Researcher: Which surface of Thioredoxin-like 4A does this nanobody cover?

The target sequence is KMSYMLPHLHNGWQVDQAILSEEDRVVVIRFGHDWDPTCMKMDEVLYSIAEKVKNFAVIYLVDITEVPDFNKMYELYDPCTVMFFFRYVILKLLFKRNIVVEV

The starting nanobody is QVQLVESGGGLVQPGGSLRLSCVDSRSLSDSIIANWYRQAPGKERELVAALGTAGGTHYADSVKGRFTISRDNAKNTVYLQMRDLKPEDTAVYYCNLARYGEVGEPPWGQGTQVTVSS

Structure prediction before any mutation:
Amino acid sequence: KMSYMLPHLHNGWQVDQAILSEEDRVVVIRFGHDWDPTCMKMDEVLYSIAEKVKNFAVIYLVDITEVPDFNKMYELYDPCTVMFFFRYVILKLLFKRNIVVEV
Amino acid sequence: QVQLVESGGGLVQPGGSLRLSCVDSRSLSDSIIANWYRQAPGKERELVAALGTAGGTHYADSVKGRFTISRDNAKNTVYLQMRDLKPEDTAVYYCNLARYGEVGEPPWGQGTQVTVSS
Repeated sequence: KMSYMLPHLHNGWQVDQAILSEEDRVVVIRFGHDWDPTCMKMDEVLYSIAEKVKNFAVIYLVDITEVPDFNKMYELYDPCTVMFFFRYVILKLLFKRNIVVEV
Repeated sequence: QVQLVESGGGLVQPGGSLRLSCVDSRSLSDSIIANWYRQAPGKERELVAALGTAGGTHYADSVKGRFTISRDNAKNTVYLQMRDLKPEDTAVYYCNLARYGEVGEPPWGQGTQVTVSS
């Protein structure tokens, strides 16, 4: 449900473009599937903050079957992975049962 | 530590071509984003070209259609092919590689001078 309210990227070129085009904002990408329950919970959170952070971040969703280009390189083996891209800093957040992002 | 080596610069006439090379002591296969920057005297360093993991590219408006970024993993090298060079392209050119799992700004090399003069 909330996944359909966030922009999707549909191929590797689009993912590269999204990351490379932002000089001053963090690019947030959720890799996974819209139908995955872990992703659905994450997407609900991402949607709830999207407008609040729009001056500092942009949020995209990527289906890892539709766009497999990054799976090996970014080690996208979990059902839901959120990555942050900003200049030289590339961070991976693994969603685990006991991991909580407190903002 | 890890060293980047830029090469291929030189003196060239307007309209000429140069191909810059960037070699890293570590494997290029771990590189997620490859960038070329340039810095002219008295100016801020600016992004010229970028190459992403899936082959997507981004170019500064001033070089679109004239410059091409590419990579050759077998040679562990990132290239910047420059065509139709103009005096305003005169600068020191630097490459920079962002890698998965590394935080902070990677070290800069010494760069390679490109001078475009009649």

Modeller: It covers a largely helical patch and an adjoining strand and loop. Numbering is sequential along each chain, not by an antibody scheme. In the binder's CDR2, the backbone of residues 53 to 56 hydrogen-bonds to target D16, while A50 and H58 rest against target L20. In CDR1, I33 meets target I90. In CDR3, Y100 lies against target Y74, M83 and K92, and E105 and P106 against target Y88. All structures and effects here come from computation, not from experiment.

Researcher: What does D30V do in CDR1?

Modeller: The variant is predicted to bind much more weakly. D30 only grazes target M73, and the valine variant has no reliable placement, so the contacts don't explain the loss.

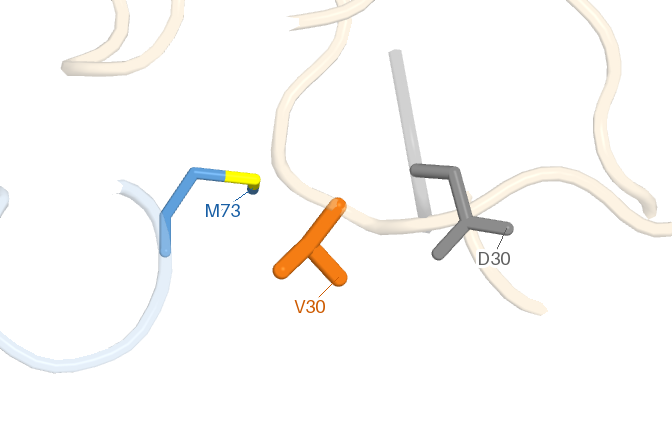
D30V overlaid on the parent's pose near target M73, with the old side chain gray, the new one orange and target residues blue. These views use one predicted model apiece and draw its polar contacts as dashes; the text goes by what most predictions agree on, which may be fewer bonds.

Researcher: What about I32V/I33W?

Modeller: Predicted binding is far weaker. In the parent sequence, I32 has no stable contact and I33 touches target I90; the variant finds no convincing pose. Tryptophan may be too bulky, but the substitutions aren't separated.

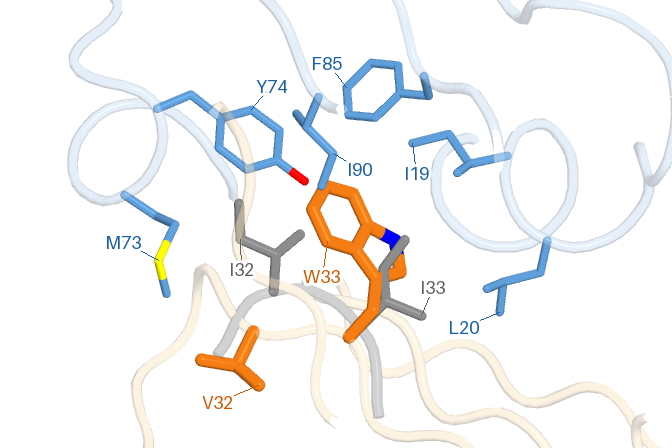
I32V/I33W overlaid on the parent's pose, with target L20, M73, Y74 and I90.

Researcher: And I33R alone?

Modeller: This variant is predicted to bind more tightly. Position 33 trades target I90 for packing against L20 and a hydrogen bond to the R87 backbone. Arginine's long stem and polar tip plausibly suit that combination. Binder L47 also gains contact with target E23, and binder H58 with target S21. I33R enters the parent sequence.

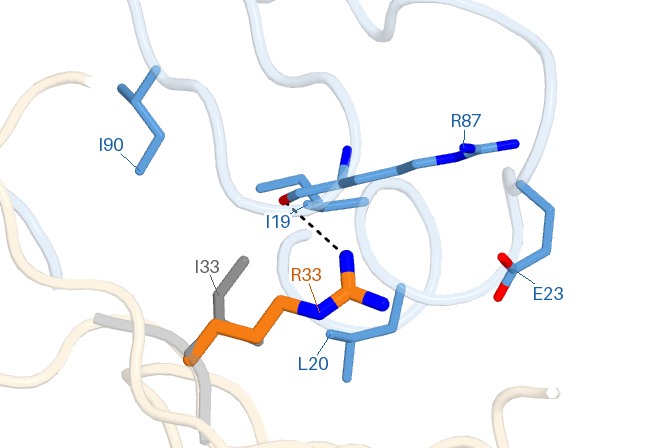
I33R with target L20, E23, R87 and I90.

Researcher: How does R33K compare?

Modeller: It is expected to bind much more weakly. Lysine keeps target L20 but loses the bond to R87, while binder I32 and L47 lose target M73 and E23, respectively. Positive charge alone seems insufficient without arginine's reach and hydrogen-bonding geometry. R33 stays.

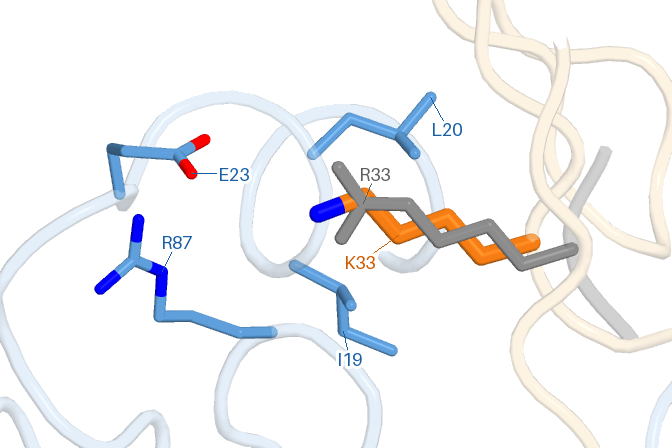
R33K with target L20, E23 and R87.

Researcher: What happens with A54F in CDR2?

Modeller: Modelled binding weakens sharply. A54 nestles against target G12, D69 and F70, with its backbone bonded to D16. Phenylalanine leaves no dependable pose, suggesting that its ring overfills this space.

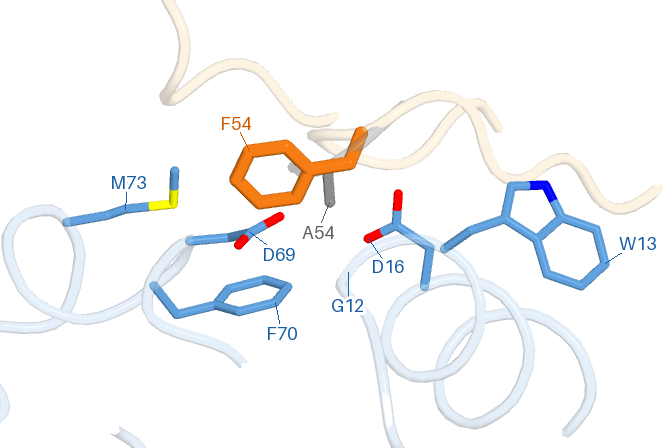
A54F with target G12, D16, D69 and F70.

Researcher: And G52N/P106A, spanning CDR2 and CDR3?

Modeller: The pair is predicted to bind far more weakly. G52 brushes target D16 and L20, and P106 rests on target Y88. The variant can't be placed with confidence; either losing glycine's compactness or losing proline's ring could be responsible.

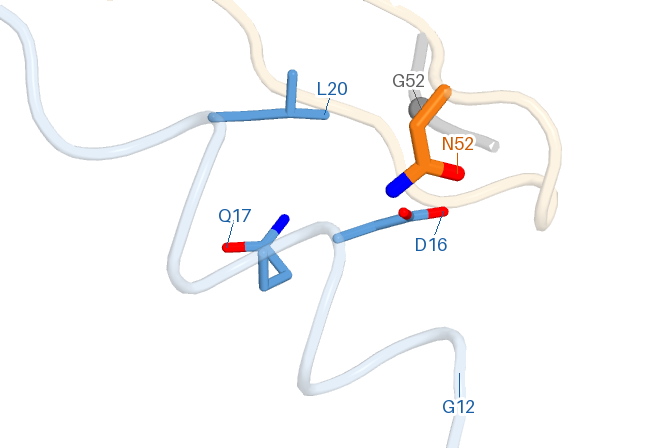
G52N overlaid on the parent's pose, with target D16, Q17 and L20.

Researcher: What does G52E do?

Modeller: It too is predicted to bind much more weakly, with no settled pose. Where glycine just skims target D16 and L20, glutamate would add bulk and a negative charge near the aspartate.

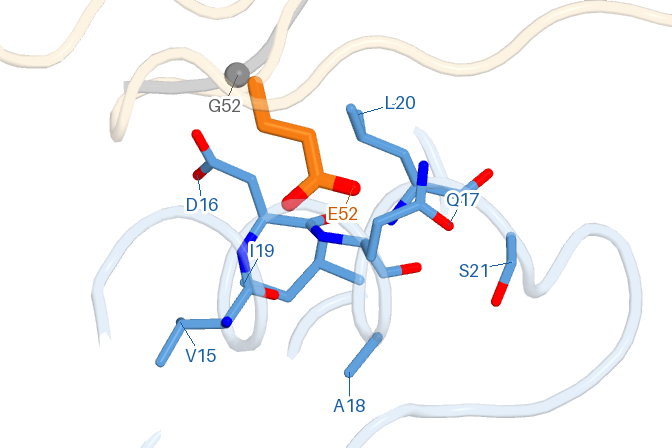
G52E overlaid on the parent's pose, with target D16, Q17 and L20.

Researcher: How does S31D/A54L fare?

Modeller: Computed binding is much weaker, and the placement is uncertain. S31 in CDR1 hardly reaches target M73, whereas A54 sits snugly against target G12, D69 and F70. Crowding by leucine would fit the phenylalanine result, though S31D may contribute.

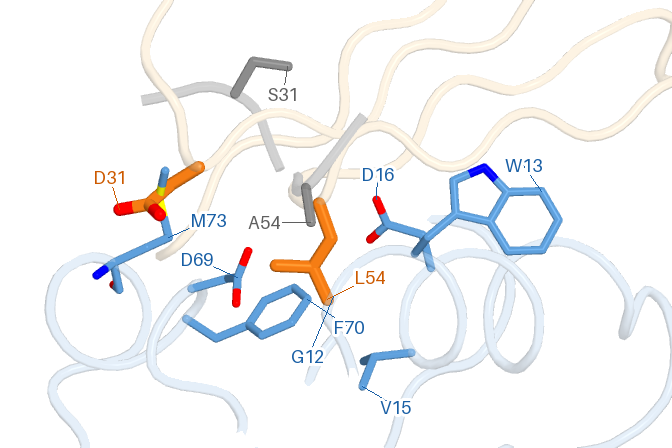
S31D/A54L overlaid on the parent's pose, with target G12, D69, F70 and M73.

Researcher: What about T53K/Y100N?

Modeller: This variant is expected to bind far more weakly and has no trustworthy pose. T53 touches target F70 and hydrogen-bonds to D16 and Y74. Binder Y100 lies against target M73 and Y74 and hydrogen-bonds to K92. Adding a charge and removing a ring could each hurt on this largely nonpolar patch.

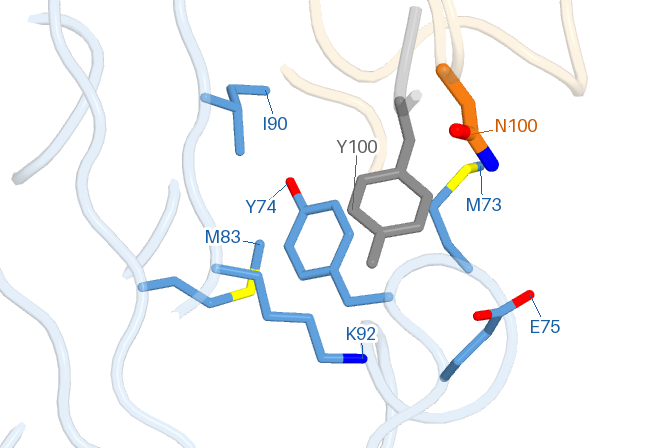
Y100N overlaid on the parent's pose, with target M73, Y74 and K92.

Researcher: And D30E/G52E?

Modeller: The prediction is much weaker binding. D30 lightly contacts target M73, as G52 does target D16 and L20, and the variant has no clear pose. G52E is already unfavorable alone, and D30E doesn't rescue it.

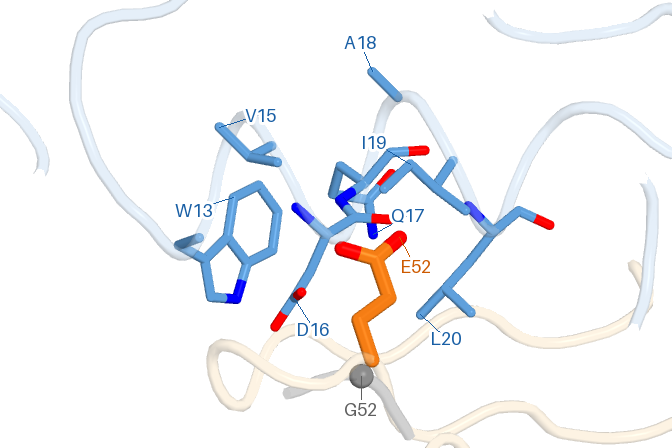
G52E from the pair, overlaid on the parent's pose, with target D16, Q17 and L20.

Researcher: What does G52F give?

Modeller: It is modelled to bind far more weakly, again without a reliable arrangement. Phenylalanine is uncharged, so repulsion can't be the whole story at 52. Limited room beside target D16 and L20, or a backbone shape needing glycine, would fit better.

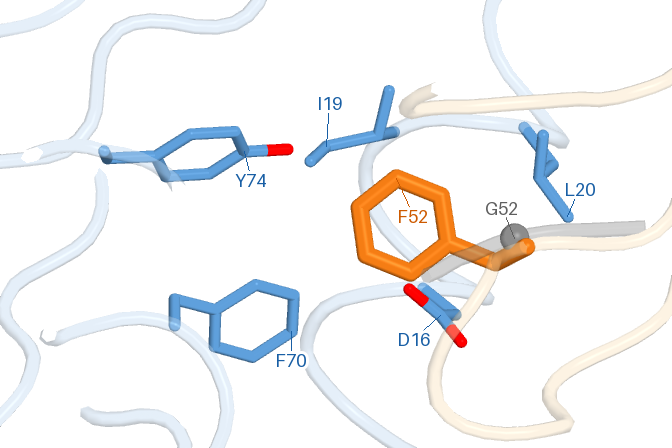
G52F overlaid on the parent's pose, with target D16, L20, F70 and Y74.

Researcher: How about L51M/G56D, both in CDR2?

Modeller: Predicted binding drops steeply, and the nanobody sits differently. L51's faint contact with target L20 and G56's backbone bond to target D16 vanish, and neither new residue holds a contact. An aspartate near D16 may be repelled, but its effect isn't isolated.

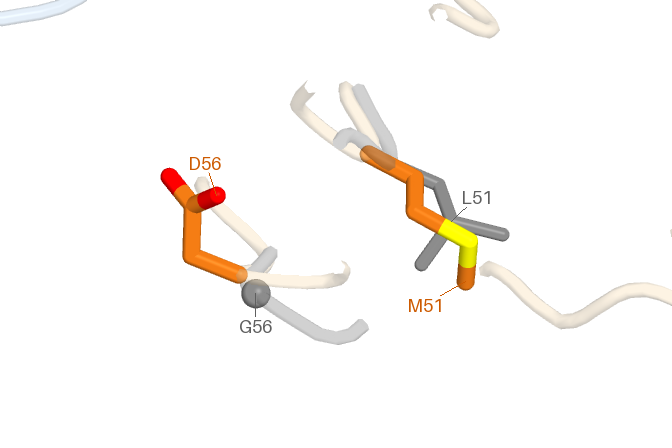
L51M/G56D, with the old binder overlaid on the new pose and no target residue close enough to draw.

Researcher: What happens with T53Y/G101R?

Modeller: The variant is predicted to bind more tightly. Y53 keeps the backbone bond to target D16 and the F70 contact, loses the hydrogen bond to Y74 and adds packing against M73. In CDR3, where G101 has no lasting contact, R101 forms salt bridges with target E75 and E102, although it approaches the positive K92. Binder Y100 also gains target I90. Packing, charge pairing or both may help, and both substitutions join the parent sequence.

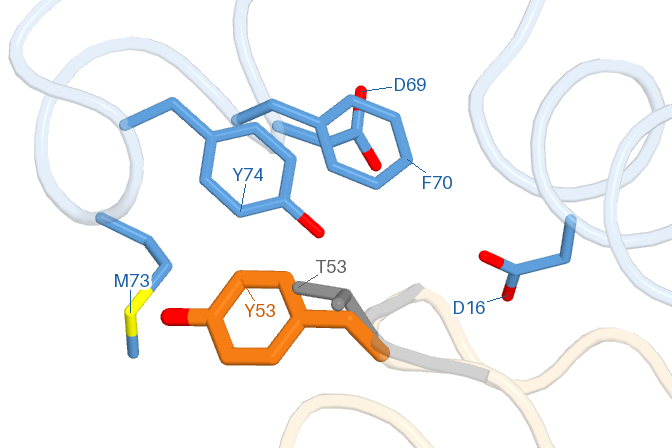
T53Y with target D16, F70, M73 and Y74.

Researcher: And G52D on that parent?

Modeller: It is expected to bind much more weakly. Glycine's glancing contacts with target D16 and L20 give way to an unresolved pose, again suggesting that position 52 tolerates side chains poorly.

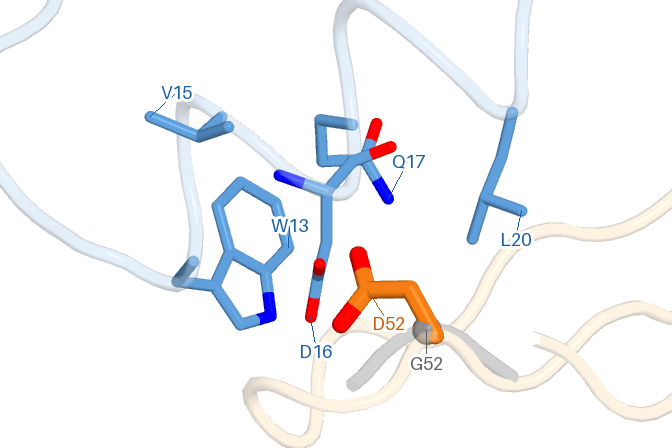
G52D overlaid on the parent's pose, with target D16, Q17 and L20.

Researcher: What does Y53M do?

Modeller: Tighter binding is predicted. Methionine retains the backbone bond to target D16 and the packing against F70 and M73, and adds Y74. Its flexible, nonpolar chain probably follows this surface better than a rigid ring. M53 is carried forward.

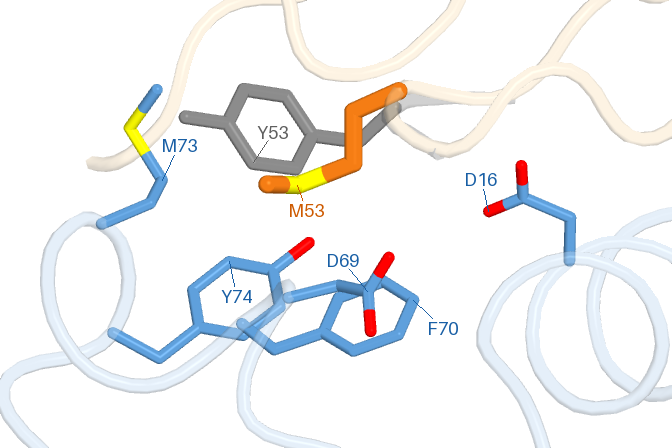
Y53M with target D16, F70, M73 and Y74.

Researcher: How does A54K fare?

Modeller: It is predicted to bind far more weakly. Lysine keeps alanine's contacts and even adds a salt bridge to target D69. However, binder A50, M53 and H58 lose target L20, Y74 and S21, respectively. Accommodating a larger residue here seems to cost more across CDR2 than the salt bridge returns.

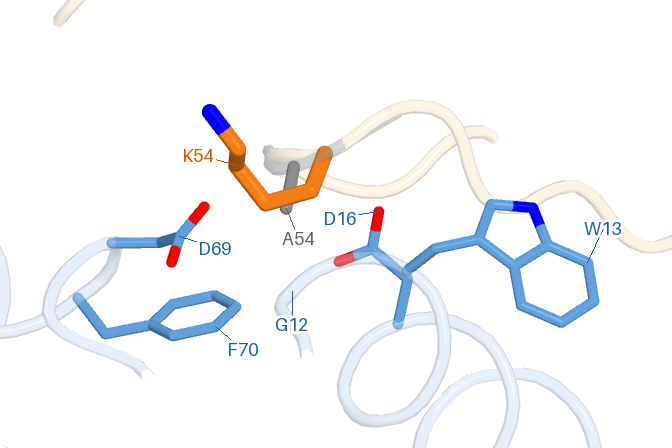
A54K with target G12, D16, D69 and F70.

Researcher: What about G104K in CDR3?

Modeller: Modelled binding is much weaker, and the pose moves. G104 grazes target Y88, whereas K104 grazes target W13. Lysine may disturb the loop's shape, but these faint contacts don't establish a cause.

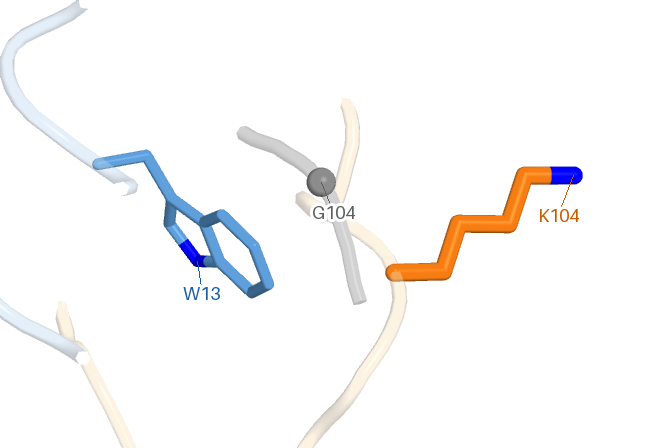
G104K near target W13, with the old binder overlaid on the new pose.

Researcher: Which design is best overall?

Modeller: The one carrying I33R/T53M/G101R relative to the start. It is predicted to bind much more tightly than the starting nanobody, with a confidently modelled interface.

Its sequence is QVQLVESGGGLVQPGGSLRLSCVDSRSLSDSIRANWYRQAPGKERELVAALGMAGGTHYADSVKGRFTISRDNAKNTVYLQMRDLKPEDTAVYYCNLARYREVGEPPWGQGTQVTVSS

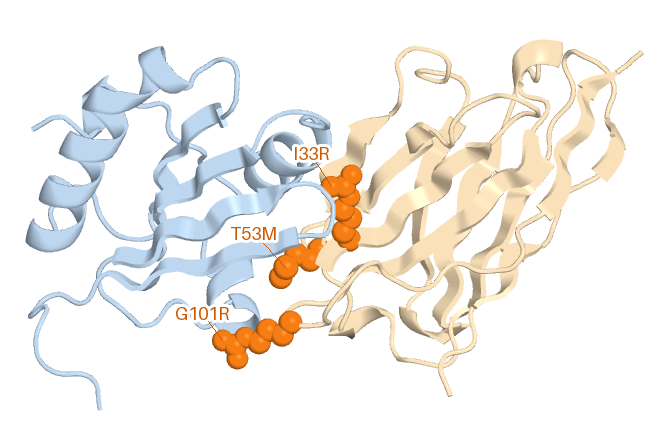
The whole final complex, with the target pale blue, the binder pale orange and the side chains changed by I33R/T53M/G101R as orange spheres.

Researcher: What does this target want from a binder?

Modeller: The predictions favor a compact CDR2 whose backbone, from 53 to 56, hydrogen-bonds to target D16, with glycine at 52 and alanine at 54. Position 53 has room for more, and flexible, nonpolar methionine suits target F70, M73 and Y74.

At binder position 33 they favor arginine over isoleucine or lysine. It lies against target L20, although its bond to the R87 backbone doesn't appear in the final model. Binder R101 pairs with target E75, but its separate benefit is unknown. Binder I32 and Y100 supply nonpolar and aromatic cover for target M73, Y74 and I90, while binder E105 and P106 rest on target Y88.

The changes to avoid are added side chains at 52, larger ones at 54, D30V and G104K. The case against substitutions at 56, 100 and 106 rests only on pairs. Throughout, the predictions favor new contacts that leave the existing CDR2 fit intact.